# Binder replacements at the surface of a penicillin-binding C-terminal domain

The target is a penicillin-binding C-terminal domain-containing protein from an Elusimicrobiota bacterium.

Target sequence: MKTRNSRKTTQKQREDSTLTFAPETIMLDFPQDDEQVCGTRYTLRVDAPGAAQAVEVSIDHGPWTACRRASGYWWYDWAGFDSGPHQARAKMRNAEGRVMTTLARHFRVGN

Starting minibinder sequence: GPRVYELRLDSGRRFRVELAPGADEELFEILLRHFGKTPSDLIFTDAEVEDFRQMAKLWFKPADIKITEV

The two are predicted to dock like this:
């Protein structure tokens, strides 16, 4: 009984917060988790709320680089990379001025 | 711009891509750029076209894009 209520309460509590002040969510859509990237270039896609500003990506703990906005998403054209494992993160500034950062997305570049 | 595209593979295979009315053409051009292509440069390898088909399914609703081998 507590376990069911805890699960529903956690989901309900989050939804209740969303209804009052919708929390802004940034997501790194592509690459997907454990995706194998082929070729010499890759366009990363970030999904962010409409109020998001300063959307950036960092690849392999490198510098944060600005994404361009198009078609309702944010994009970064990545090239010149080595084969093997990589990771990427995205961040934005939300409407309240708070920096929101994704977890690291792990993927790999292969032949 | 045109709503029908032909992908030509270096193996000689061809694929027809049809975008439905109202499908996002800018999104399609971004998908092409992801593979280093433009609407005027649609030469793919066999491996690229398989990745393209999978990515198109993730980016577009099934009703918005149809890809068939010709």
């Amino acid at each position: 009984m507590k376990t069911r209520n805890s699960r529903k309460t956690t989901q309900k509590q989050r939804e209740d917060s969303t209804l009052t002040f919708a929390p802004e969510t940034i997501m790194l859509d592509f690459p997907q988790d454990d995706e194998q990237v082929c070729g010499t270039r890759y366009t990363l896609r970030v999904d962010a709320p409409g109020a998001a500003q300063a959307v950036e990506v960092s690849i392999d703990h490198g510098p944060w680089t600005a994404c361009r906005r198009a078609s309702g998403y944010w994009w970064y054209d990545w090239a010149g990379f080595d084969s093997g494992p990589h990771q990427a993160r995205a961040k934005m500034r939300n409407a309240e001025g708070r920096v929101m950062t994704t977890l690291a997305r792990h993927f790999r570049v292969g032949n | 711009g045109p709503r029908v595209y032909e992908l030509r593979l270096d193996s000689g295979r061809r694929f027809r891509v049809e975008l439905a009315p109202g499908a996002d053409e800018e999104l399609f051009e971004i998908l092409l750029r992801h593979f280093g292509k433009t609407p005027s440069d649609l030469i793919f390898t066999d491996a690229e076209v398989e990745d393209f088909r999978q990515m198109a399914k993730l980016w577009f609703k099934p009703a918005d894009i149809k890809i068939t081998e010709v």

All structures and binding effects described here are computed, and only experiments could confirm them.

## The first helix and its neighbors

In the binder's first helix, R33 forms a salt bridge with target D77 and lies close to target R68. What does R33T do?

Predicted affinity rises, and this mutant becomes the best design so far. T33 only grazes target R41, T43 and D77. The salt bridge is gone, but so is the positive charge beside R68, which suggests that the repulsion cost more than the bridge contributed.

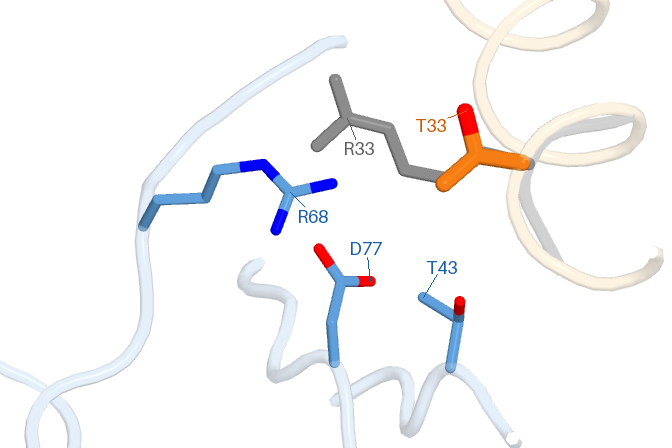
Binder replacement R33T near target T43, R68 and D77, with the old side chain in gray, the new one in orange and target residues in blue. These views use one predicted model apiece and draw its polar contacts as dashes; the text follows the consensus of the predictions, so the two can differ.

Binder E26, in the first helix, rests against target A70 and hydrogen-bonds to S71, including its backbone. Binder L58, in the second helix, lies against target F30. How do E26L and L58S fare together?

The modelled interaction gets much weaker, so neither is kept. The mutant cannot be placed reliably on the target. Leucine's side chain cannot make hydrogen bonds, and serine offers little nonpolar surface to an aromatic ring, so either replacement could be responsible.

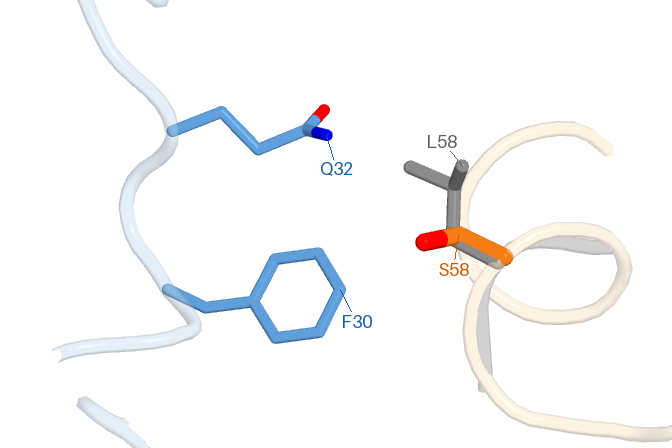
L58S laid onto the earlier design's pose, with target F30 and Q32.

What if E26S, at the same contact with A70 and S71, is paired with G36A, in a binder loop that brushes target R41?

Predicted affinity is lower, and the pair is dropped. S26 makes only a glancing contact with S71, while A36 brushes R41 as glycine did. The lost hydrogen bonds may matter, but the loop may also resist a side chain at position 36.

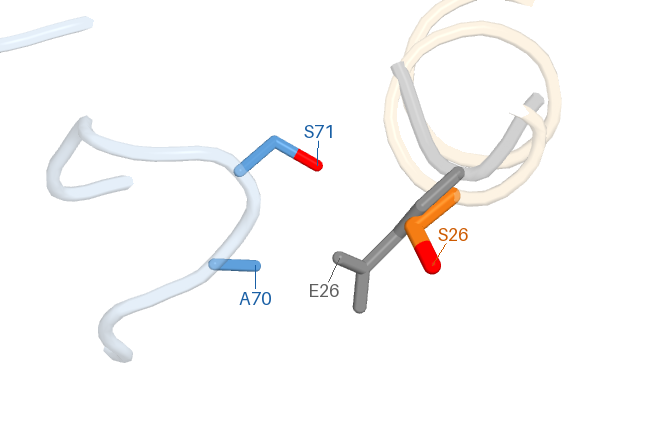
E26S beside target A70 and S71.

## The aromatic surface

Binder H34, in the first helix, sits against target Y42 and T43 and hydrogen-bonds to the T43 backbone. Binder M55, in the second helix, contacts target F30. What follows from H34I with M55W?

The combination is computed to be strongly unfavorable and is discarded. Its binding arrangement is uncertain. Isoleucine cannot supply histidine's hydrogen bond, and tryptophan is bulkier and stiffer than methionine, but the two effects cannot be separated.

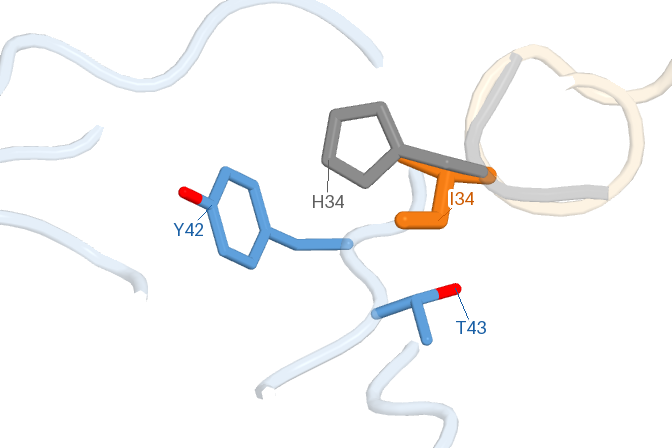
H34I superimposed on the earlier design's pose, with target Y42 and T43.

W59, in the binder's second helix, nestles against target F30 and W75. What is the effect of W59Y?

Predicted affinity falls sharply, so W59 stays. No dependable bound structure emerges to explain why. With the binder's other side chains as they stand, the smaller ring may cover this aromatic patch too sparsely.

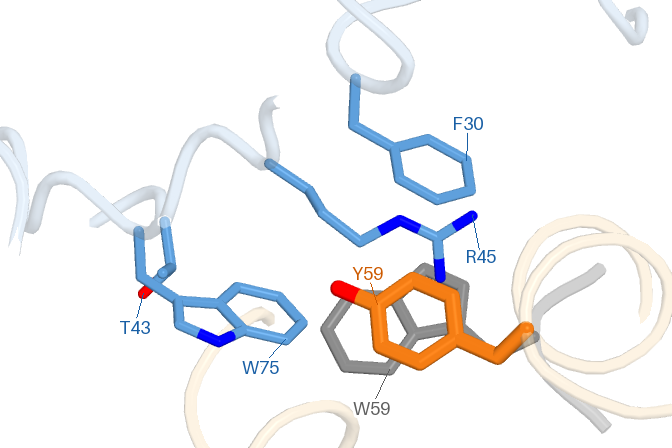
W59Y among target F30, T43, R45 and W75.

## The loop near target R41

Binder G36 has only a light contact with target R41. How does G36L change the picture?

The modelled interaction becomes far weaker, and glycine is retained. The mutant's position on the target is unresolved. Glycine can adopt backbone angles that other residues find costly, and it takes up very little room, so leucine may distort the loop or crowd its surroundings. Even a residue with little direct contact can matter.

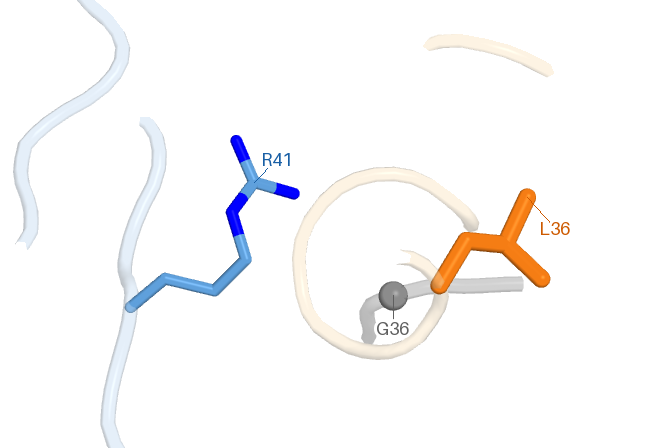
G36L next to target R41.

## Contacts around target F30 and S71

E26D shortens the binder side chain that reaches target A70 and S71, while L58I moves the branch point of a side chain lying on target F30. What is the combined result?

Predicted affinity is lower, and the best design so far is unchanged. The model gives no trustworthy contacts for this mutant. Isoleucine branches close to the backbone and suits helices less well than leucine, while aspartate has less reach than glutamate. Neither can be singled out.

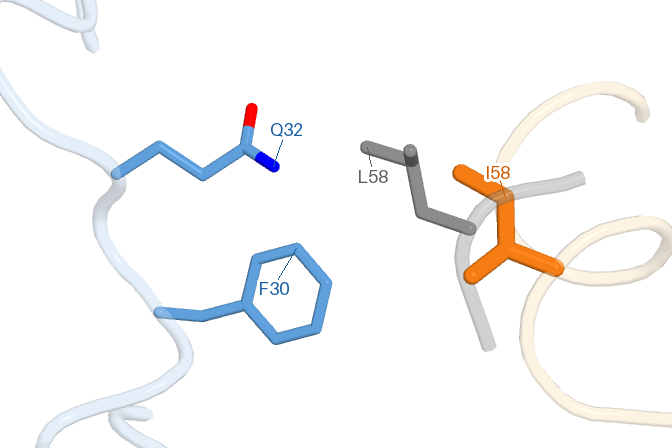
L58I near target F30 and Q32.

Binder M55 touches target F30, and binder W59 touches both F30 and W75. What happens with M55A and W59Y together?

This pairing is computed to be highly unfavorable and is not kept. The mutant has no well-defined placement. W59Y alone already lowered predicted affinity sharply, and alanine at position 55 does not rescue it, perhaps because both replacements take material away from the same patch.

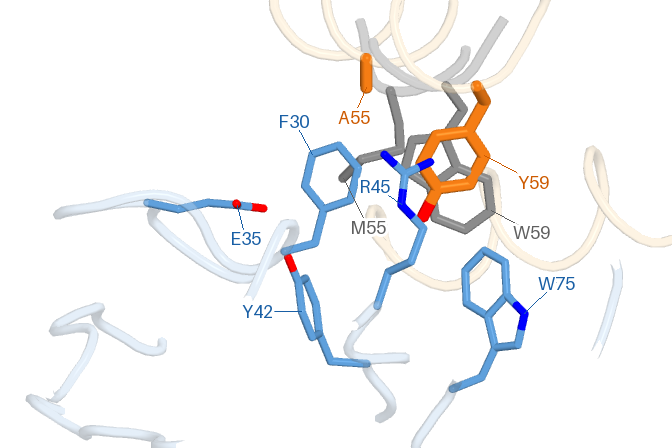
W59Y and M55A, with target F30, E35, Y42, R45 and W75.

## The first helix and adjoining loop

Binder T33 grazes target R41, T43 and D77, and binder G36 skims R41. What comes of T33R with G36Y?

Predicted affinity drops steeply, so T33 and G36 remain. The bound arrangement is unclear, but earlier mutants give reason to suspect both replacements. Arginine probably restores the repulsion with target R68, and tyrosine puts a large side chain where leucine was poorly tolerated.

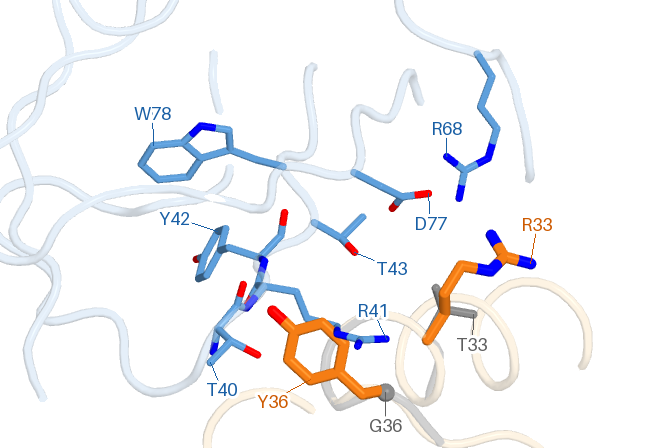
G36Y and T33R laid onto the earlier design's pose, with target R41, T43, R68 and D77 among the residues drawn.

Binder I30, in the first helix, presses against target W75, one turn from E26 and its contacts with A70 and S71. How does the mutant carrying E26Y and I30L compare?

Its modelled interaction is much weaker, and it is set aside. Without a reliable structure, the cause is open. Tyrosine may be too bulky beside S71, or leucine, though as nonpolar as isoleucine, may have the wrong shape for W75.

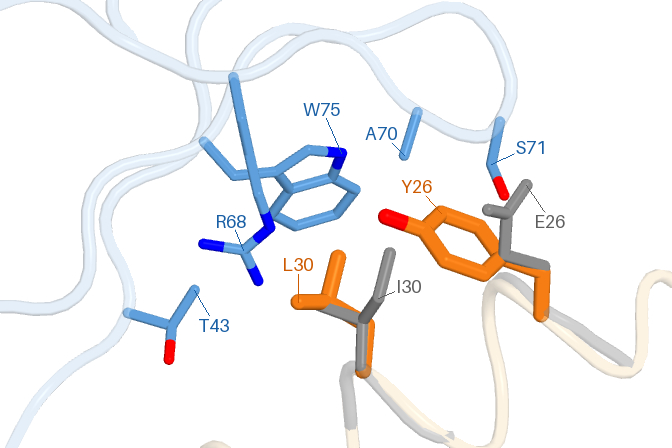
I30L and E26Y superimposed on the earlier design's pose, with target T43, R68, A70, S71 and W75.

I30T changes the same contact with target W75, and D51L changes a residue in the binder's second helix that lightly touches target C38. What do they do together?

Predicted affinity is far lower, and neither is carried forward. The model cannot settle on how this mutant binds. Threonine keeps isoleucine's branching but is smaller and more polar, which could weaken the contact with W75. Losing the charge at position 51 may also contribute.

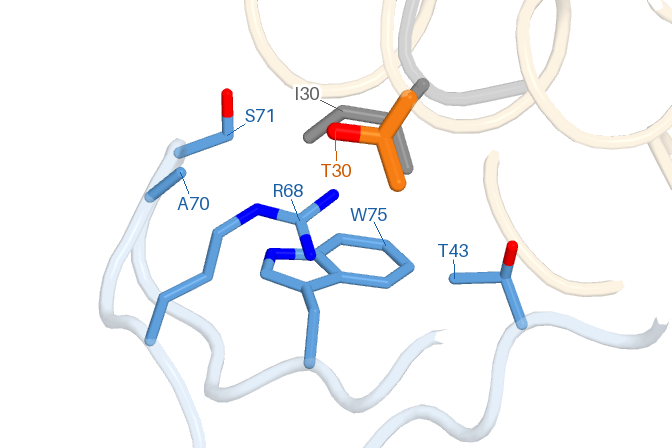
I30T laid onto the earlier design's pose, with target T43, R68, A70, S71 and W75.

## The second helix

Binder L58 makes a nonpolar contact with target F30. What does L58R do on its own?

Predicted affinity falls, so leucine stays. R58 still lies against F30, and it adds a hydrogen bond to target Q32 and a salt bridge with target E35. These contacts do not explain the decline. Possibly they fail to repay the cost of immobilizing a flexible side chain and stripping water from its charge.

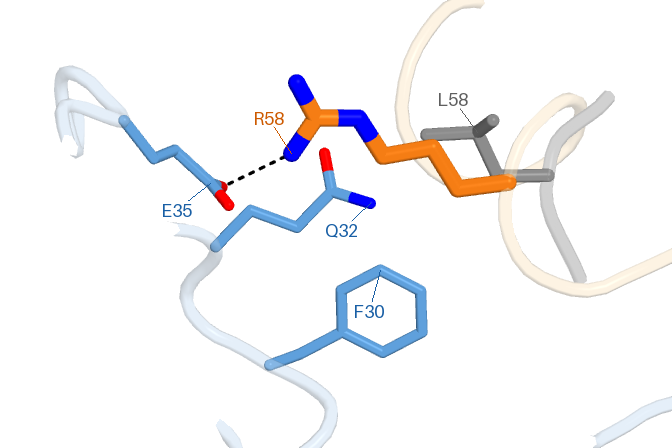
L58R with target F30, Q32 and E35.

How does the design respond to D51M, at the faint contact with target C38, combined with L58E, at the contact with target F30?

The modelled interaction weakens greatly, and both replacements are dropped. No convincing bound structure is found. Glutamate would put a negative charge against an aromatic ring and within possible reach of target E35, although the part played by M51 is unknown.

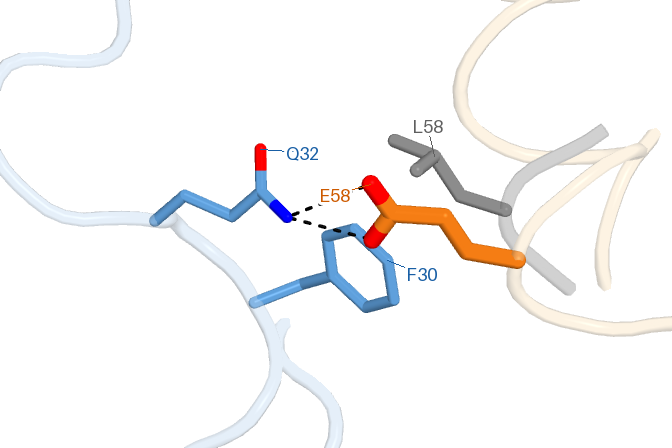
L58E near target F30 and Q32.

## Hydrogen bonds to target S71 and T43

D24, in a binder loop, hydrogen-bonds to target S71. Binder H34 hydrogen-bonds to the backbone of target T43 and lies against Y42 and T43. What is the outcome of D24H with H34L?

The pair is computed to be very unfavorable and is not retained. The mutant's placement is uncertain. Leucine cannot reproduce the bond to T43, and histidine may not match aspartate's geometry at S71. As with H34I, an accompanying replacement prevents assigning the loss to position 34.

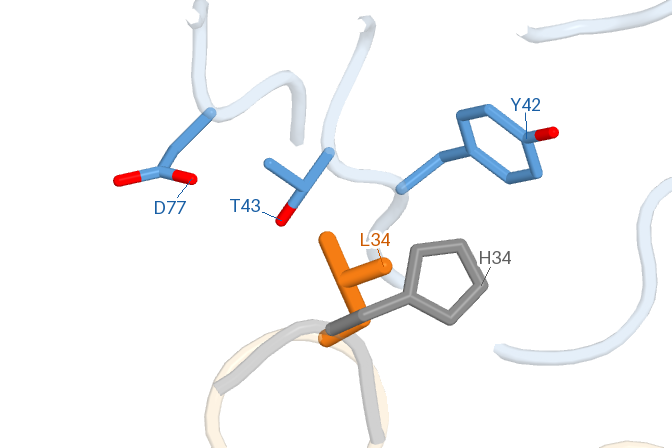
H34L superimposed on the earlier design's pose, with target Y42, T43 and D77.

## Both helices and the aromatic patch

Binder E26 contacts target A70 and hydrogen-bonds to S71, while binder M55 rests on target F30. What results from E26D with M55R?

Predicted affinity rises substantially, making this the best design so far, with T33, D26 and R55. D26 keeps only a faint contact with S71. R55 trades the F30 contact for a salt bridge with target E35, and it both hydrogen-bonds to and lies along target Y42.

Arginine suits such a site because its charged tip can pair with an acid while its long side chain rests against a ring. The new contacts make M55R the likelier source of the gain, though neither replacement is tested alone. The result also shows that the hydrogen bonds of E26 are dispensable in this combination.

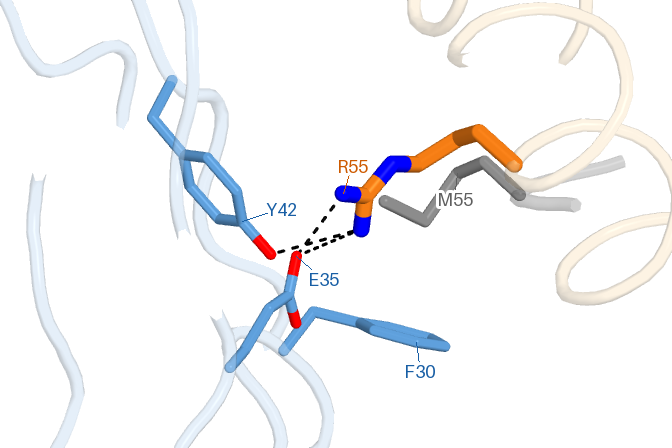
M55R with target F30, E35 and Y42.

In this design, binder W59 still contacts target F30 and W75. What does W59Y do here?

The modelled interaction gets stronger, and the replacement is kept. Y59 lies against both F30 and W75, just as tryptophan did, so the contacts alone do not explain the gain. The same replacement was computed to be strongly unfavorable before D26 and R55 were present. Perhaps R55 anchors the second helix so that the smaller ring fits well. A replacement's effect can evidently reverse when other positions change.

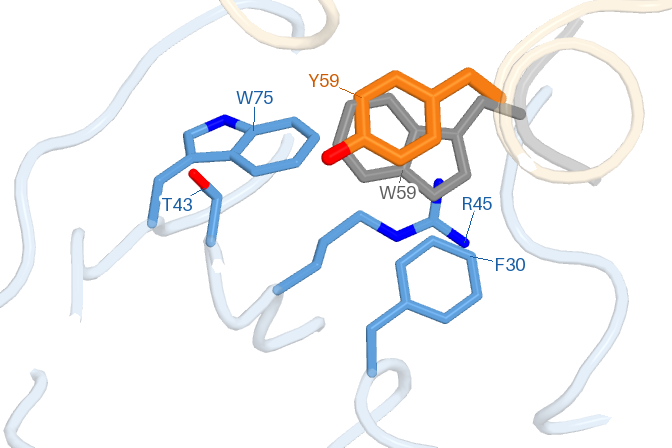
W59Y among target F30, T43, R45 and W75.

## What this target wants from a binder

The best design overall carries E26D, R33T, M55R and W59Y. Its predicted affinity is much higher than that of the starting design, and its interface is modelled with confidence.

Final sequence: GPRVYELRLDSGRRFRVELAPGADEDLFEILLTHFGKTPSDLIFTDAEVEDFRQRAKLYFKPADIKITEV

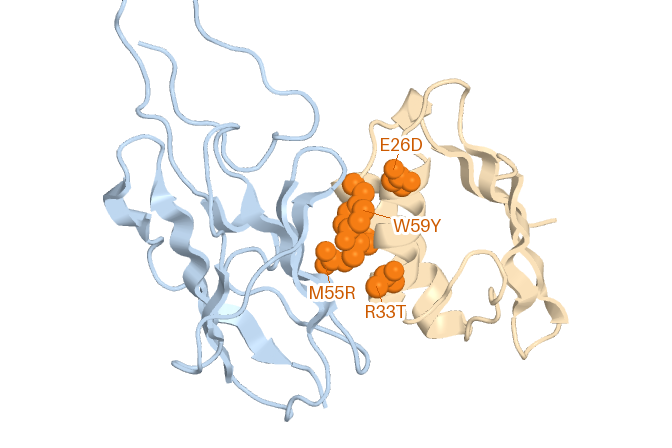
The whole final complex, with the target in pale blue, the binder in pale orange and the side chains that differ from the start as orange spheres.

The predictions favor nonpolar and aromatic side chains over target F30 and W75. Binder L27 and I30 cover W75, L58 covers F30, and Y59 touches both. Tyrosine is preferred to tryptophan at position 59 only in the design carrying D26 and R55.

Around this patch, the predictions favor well-placed polar groups: binder R55 reaching target E35 and Y42, H34 bonding to the T43 backbone, and D24 bonding to S71. Support for keeping D24, I30 and H34 comes from their contacts and from paired replacements, and L27 is never varied. Position 26 can do with a short acidic side chain when R55 is present.

The predictions also favor a small, neutral threonine at binder position 33 and glycine at 36. They argue against a positive charge at 33 near target R68, a bulky side chain at 36, and a charged replacement for L58, even one that gains a salt bridge.